Student: The target is a rubrerythrin from Spirochaetota: MDFIDVAILMEIEGENFYRDLILKTSNAGLKSILTMLADDEVKHRILFEKMKKSEKIEITISQTGIKAIEIFKEENKNDFIKSINQIQVYESVLKLEKESIDLYTAEVNKANNATQKEVIISIINEEKKHYELIEYIIDLVSKPQRWVEHAEFTIKEEY

The starting nanobody, numbered sequentially rather than by an antibody scheme, is: QVQLVESGGGLVQAGGSLRLSCAASGRTDDISVMGWFRQAPGKEREFVAAIYLATDYTYYADSVKGRFTISRDNAKNTVYLQMNSLKPEDTAVYYCAARLLGGFGIFNEENYYWGQGTQVTVSS

This is the structural model for those sequences.
Amino acid sequence: MDFIDVAILMEIEGENFYRDLILKTSNAGLKSILTMLADDEVKHRILFEKMKKSEKIEITISQTGIKAIEIFKEENKNDFIKSINQIQVYESVLKLEKESIDLYTAEVNKANNATQKEVIISIINEEKKHYELIEYIIDLVSKPQRWVEHAEFTIKEEY
Amino acid sequence: QVQLVESGGGLVQAGGSLRLSCAASGRTDDISVMGWFRQAPGKEREFVAAIYLATDYTYYADSVKGRFTISRDNAKNTVYLQMNSLKPEDTAVYYCAARLLGGFGIFNEENYYWGQGTQVTVSS
Repeated sequence: MDFIDVAILMEIEGENFYRDLILKTSNAGLKSILTMLADDEVKHRILFEKMKKSEKIEITISQTGIKAIEIFKEENKNDFIKSINQIQVYESVLKLEKESIDLYTAEVNKANNATQKEVIISIINEEKKHYELIEYIIDLVSKPQRWVEHAEFTIKEEY
Repeated sequence: QVQLVESGGGLVQAGGSLRLSCAASGRTDDISVMGWFRQAPGKEREFVAAIYLATDYTYYADSVKGRFTISRDNAKNTVYLQMNSLKPEDTAVYYCAARLLGGFGIFNEENYYWGQGTQVTVSS
């Protein structure tokens, strides 16, 4: 099974995690965040499918991180945090995101095609933002005092 | 805590068809993937097909693509494997498998609960 086939399966697993959480979540803001995460995984799968078919690819930058921050600022803290259930599923998707990042990073060093490298790097950057967002949600369950004042998820990765 | 009961196995001539069923009970709300593996005598168990329950995405082993179809009945917690154009090399014990939320790696057998298996025999 080659890299692109494995990558497609990893993105399918990620979308499935997020869609399952959506079905079990009642808070509208959290549903919106999970929906954007699932749609990003679909975008990534399509990019890998186009790479497999040697089709032309245009890279677009996800707005998920920025929009998630806006949702956190507008949501009621207590209602949002109480709506977080299935924490073990969030922990599993965090692990999946890390494994995707590691797998895709190893592949970037082997890629012969500059365009393919750029696409994989863009996906890695989005998966890192997913990781930080999910990690923040997990932290809110145990550390609700971190609400909003720690909403800048992307600062460290740009360094 | 998940129980799986397969049915529908049997003897069929090459080129024929069979439909396998698997009914899940117990902690069915926590199931994320259902699928089928098979084991021929003297061989390791191998992946056949799976369906992701939140998205209905299906995945097939290369050896069965175009011949086998996995589907499910949401109301009955049941998954089906329609096997067409059967070949003698499809002869095996077919196991239903279910993976709970929290596992990943569709080929990773340690993440699955297993049925008892049902024998499929394809004569030449």

Where do they meet?

Tutor: On a mostly helical target surface, including Leu9, Ile12, Glu13, Asn16 and Asp20, with Val89 to Glu99 alongside. All structures and binding effects here come from computation, not experiment.

Student: The first candidate is Arg99Lys, in CDR3. The nanobody's arginine forms a salt bridge with the target's Glu13.

Tutor: It scores below the start, with no reliable pose. Lysine keeps the charge, so arginine's reach and forked tip may matter.

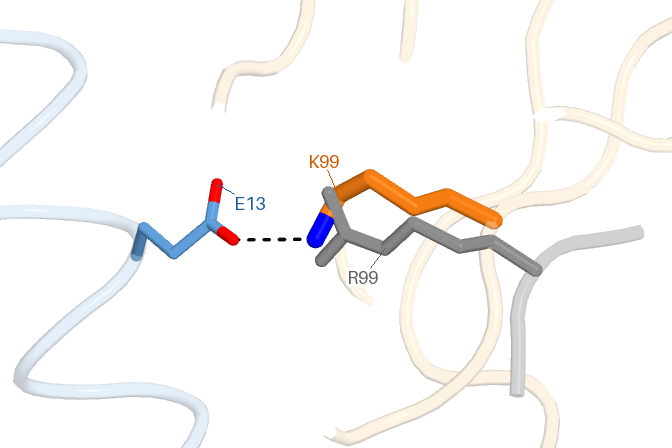
Arg99Lys near target Glu13, with the old side chain gray, the new one orange and target residues blue. The close-ups each come from a single predicted structure, whose polar contacts are dashed; the discussion ignores those that don't recur across predictions.

Student: What about Ile106Met? This CDR3 isoleucine only grazes the target's Leu9 and Glu13.

Tutor: That is expected to hurt. The placement becomes uncertain, and such light contacts don't explain why.

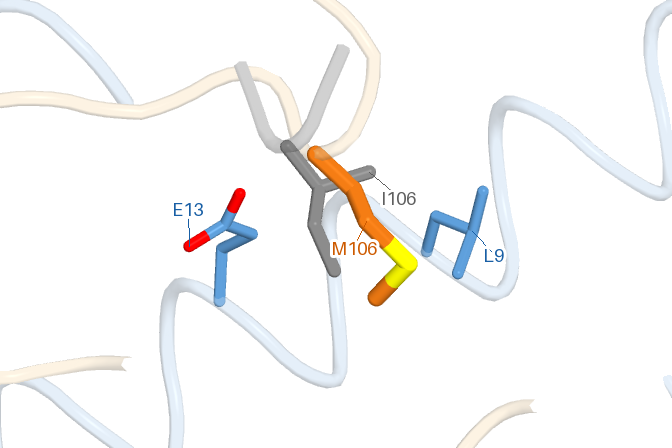
Ile106Met beside target Leu9 and Glu13.

Student: And Tyr59Met/Ile106Met? Tyr59, in CDR2, rests against the target's Leu9, which Ile106 brushes.

Tutor: The pair is inferior by the score and has no dependable pose. Ile106Met does that alone, so we can't judge Tyr59Met.

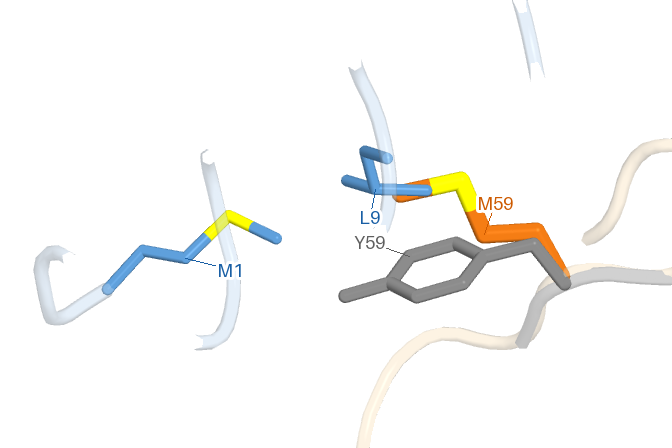
Tyr59Met near target Met1 and Leu9, with the variant laid onto the earlier pose.

Student: Leu101Val/Gly105Ala? In CDR3, Leu101 lies against target Asp20 and Val89, and Gly105's backbone hydrogen-bonds to Glu13.

Tutor: It is expected to be a weaker binder, with no convincing placement. Valine may be too short, or alanine may crowd the loop.

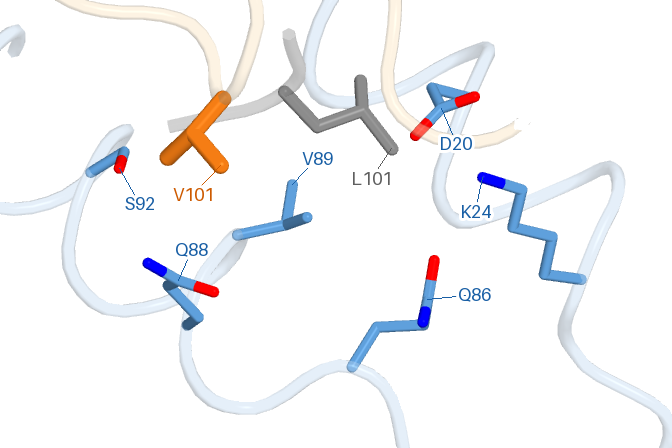
Leu101Val among target Asp20, Val89 and neighbors.

Student: Tyr57Asn replaces a CDR2 ring that leans on the target's Ile12.

Tutor: It scores far above the start and becomes the running best. Asn57 hydrogen-bonds to target Glu15. The nanobody's Ser32 gains hydrogen bonds to Asn16 and Asp20, and its Ile106 backbone gains one to Glu13. Ala54 loses its bond to Asn16, and Leu101 its contact with Val89. A smaller, polar residue may let the loops settle better.

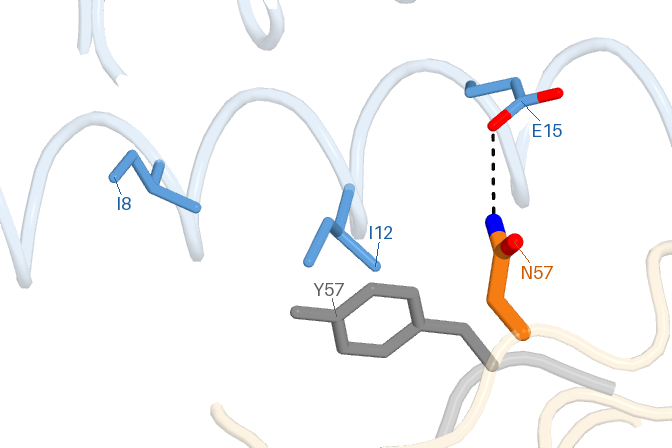
Tyr57Asn near target Ile8, Ile12 and Glu15.

Student: Building on that, Phe104Tyr/Phe107Leu? In CDR3, Phe104 nestles among target Phe17, Lys95, Leu96 and Glu99, while Phe107 covers Met1 and Leu9.

Tutor: This is computed to be very unfavorable. The nanobody shifts, leaving Tyr104 skimming target Glu91 and Leu107 against Pro144. The added hydroxyl or the lost ring could each disrupt greasy packing.

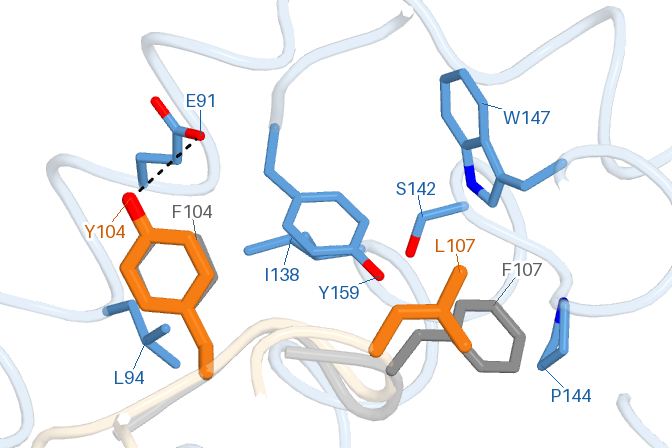
Phe104Tyr/Phe107Leu near target Glu91 and Pro144, with the earlier binder laid onto this candidate's pose.

Student: Gly105Asn/Phe107Tyr? These are the glycine bonded to target Glu13 and the ring over Met1 and Leu9.

Tutor: It scores far below the running best, and the pose moves. Asn105 has no lasting partner, and Tyr107 just brushes target Ser142. The nanobody's Asp29 and Asp30 lose target Lys24, and Ser32 loses Asn16. Added bulk or polarity may be responsible, but neither change is isolated.

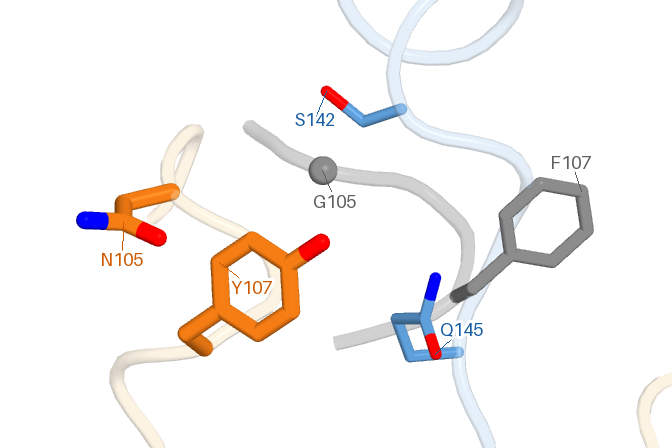
Gly105Asn/Phe107Tyr near target Ser142 and Gln145, with the earlier binder laid onto this candidate's pose.

Student: How does Arg99Lys fare with Asn57 present? The arginine still pairs with target Glu13.

Tutor: It is expected to hurt badly. Lys99 holds no steady contact. The nanobody's Thr55 gains a hydrogen bond to Asn16, but Asp29 loses its bond to Lys24. Again, charge alone seems insufficient.

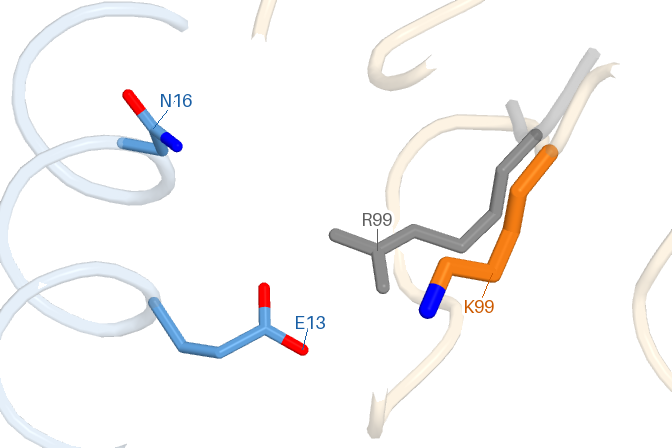
Arg99Lys beside target Glu13 and Asn16.

Student: Ser32Lys, in CDR1? The serine hydrogen-bonds to the target's Asn16 and Asp20.

Tutor: It is far inferior by the score, with no trustworthy pose. Lysine could in principle pair with Asp20, but probably lacks room where a small hydroxyl fits.

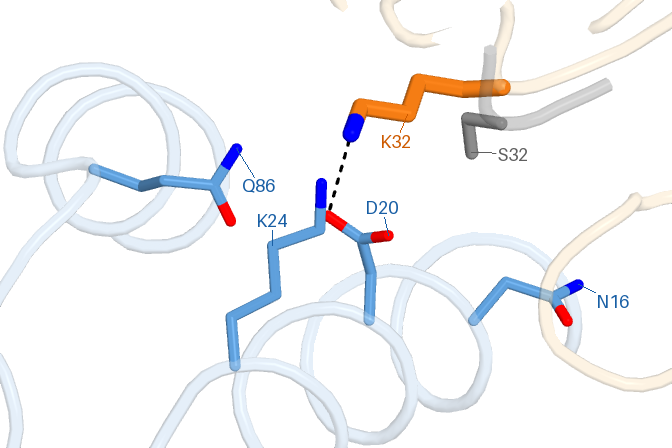
Ser32Lys near target Asn16, Asp20 and Lys24.

Student: Tyr52Gly removes a CDR2 side chain that lies across target Ile12, Glu13 and Asn16 and hydrogen-bonds to Glu13.

Tutor: That is expected to be a much weaker binder. It docks differently, with Gly52 hardly reaching Asn16. The ring likely fills the middle of the interface.

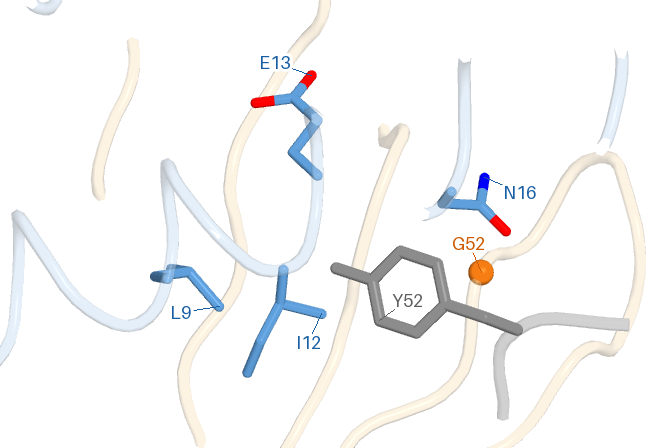
Tyr52Gly facing target Ile12, Glu13 and Asn16.

Student: Ile106Leu? The isoleucine now sits against target Leu9, with its backbone bonded to Glu13.

Tutor: This is expected to help, and it becomes the running best. Leu106 keeps Leu9 but loses the hydrogen bond, so contacts don't explain the gain. Perhaps leucine's branching suits the loop.

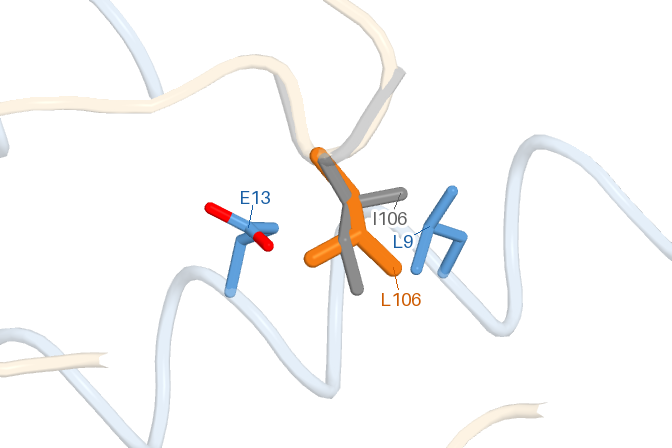
Ile106Leu beside target Leu9 and Glu13.

Student: Then Leu106Met, replacing that leucine against the target's Leu9?

Tutor: It scores far below the running best, although Met106 touches Leu9 and restores the backbone bond to Glu13. That bond is evidently a poor guide. Methionine's flexibility may be costly, which would also fit its earlier result.

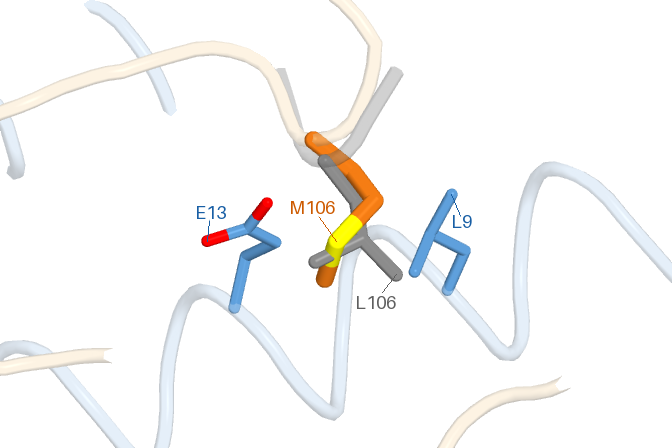
Leu106Met beside target Leu9 and Glu13.

Student: Tyr52Leu? The tyrosine still spans target Ile12, Glu13 and Asn16, with its hydrogen bond to Glu13.

Tutor: It is computed to be strongly unfavorable, and no clear pose emerges. With glycine also scoring poorly, the site appears to need the flat ring, its hydroxyl or both.

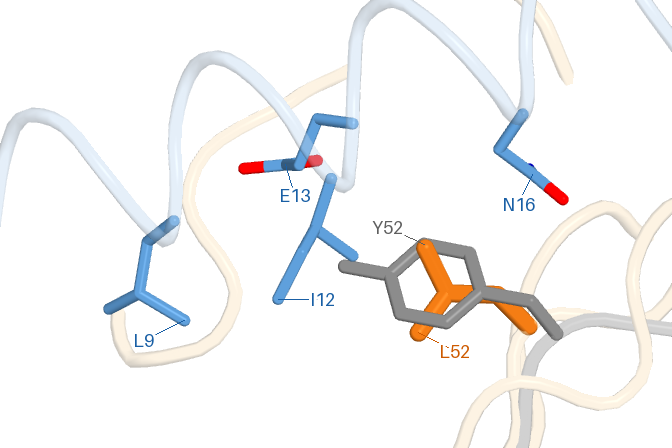
Tyr52Leu facing target Ile12, Glu13 and Asn16.

Student: Asn57Gln/Leu101Ile? Asn57 hydrogen-bonds to target Glu15, and Leu101 touches Asp20.

Tutor: The pair is superior by the score and becomes the running best. Gln57 trades Glu15 for packing against Ile12 and a hydrogen bond to Asn16. Ile101 keeps Asp20 and reaches Val89. Glutamine's length and isoleucine's shape could both contribute, but their shares are unknown.

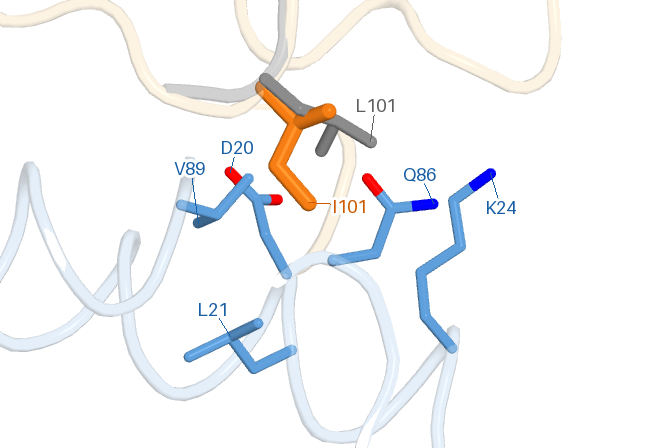
Leu101Ile among target Asp20, Leu21 and Val89.

Student: Thr55Phe/Tyr59Ser? In CDR2, Thr55 hydrogen-bonds to target Asn16 and touches Arg19, while Tyr59 rests on Leu9.

Tutor: It is expected to be a far weaker binder. The nanobody docks elsewhere, with Phe55 among target residues including Ile69, Phe72, Leu133 and Tyr136, and Ser59 without a steady partner. Giving up either original contact may undermine the pose.

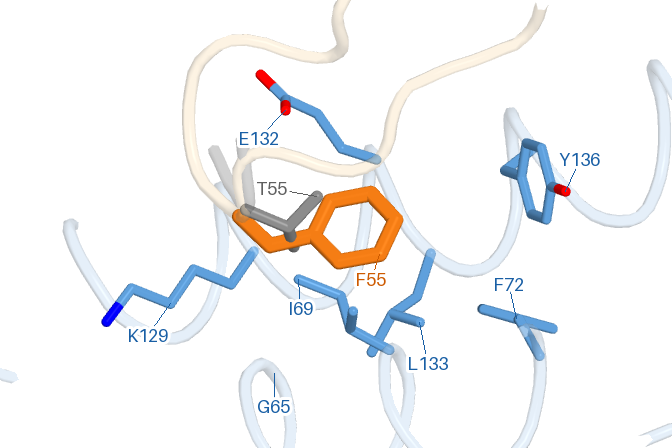
Thr55Phe near target Ile69, Phe72, Leu133 and Tyr136, with the earlier binder laid onto this candidate's pose.

Student: Which design is best overall?

Tutor: The one carrying Tyr57Gln/Leu101Ile/Ile106Leu, which scores far above the start and has a confidently predicted interface: QVQLVESGGGLVQAGGSLRLSCAASGRTDDISVMGWFRQAPGKEREFVAAIYLATDQTYYADSVKGRFTISRDNAKNTVYLQMNSLKPEDTAVYYCAARLIGGFGLFNEENYYWGQGTQVTVSS

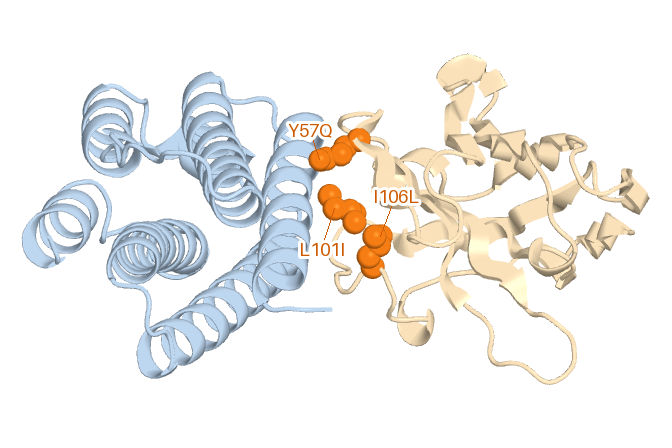
The final complex, with the target pale blue, the binder pale orange and side chains differing from the start as orange spheres.

Student: So what does this target want from a binder?

Tutor: The predictions favor Tyr52 across the target's Ile12, Glu13 and Asn16, and Arg99 paired with Glu13. They favor small, polar Ser32 beside Asp20, an amide at nanobody position 57 and leucine at 106 against Leu9.

With less certainty, since these changed only in pairs, they favor keeping Thr55 by Asn16, Ile101 by Val89, a compact Gly105, Phe104 against Phe17 and Leu96, and Tyr59 and Phe107 over Leu9. The nanobody's Asp29 and Asp30 hold target Lys24 at the edge.

They argue against lysine at 32 or 99, methionine at 106, and losing the tyrosine at 52.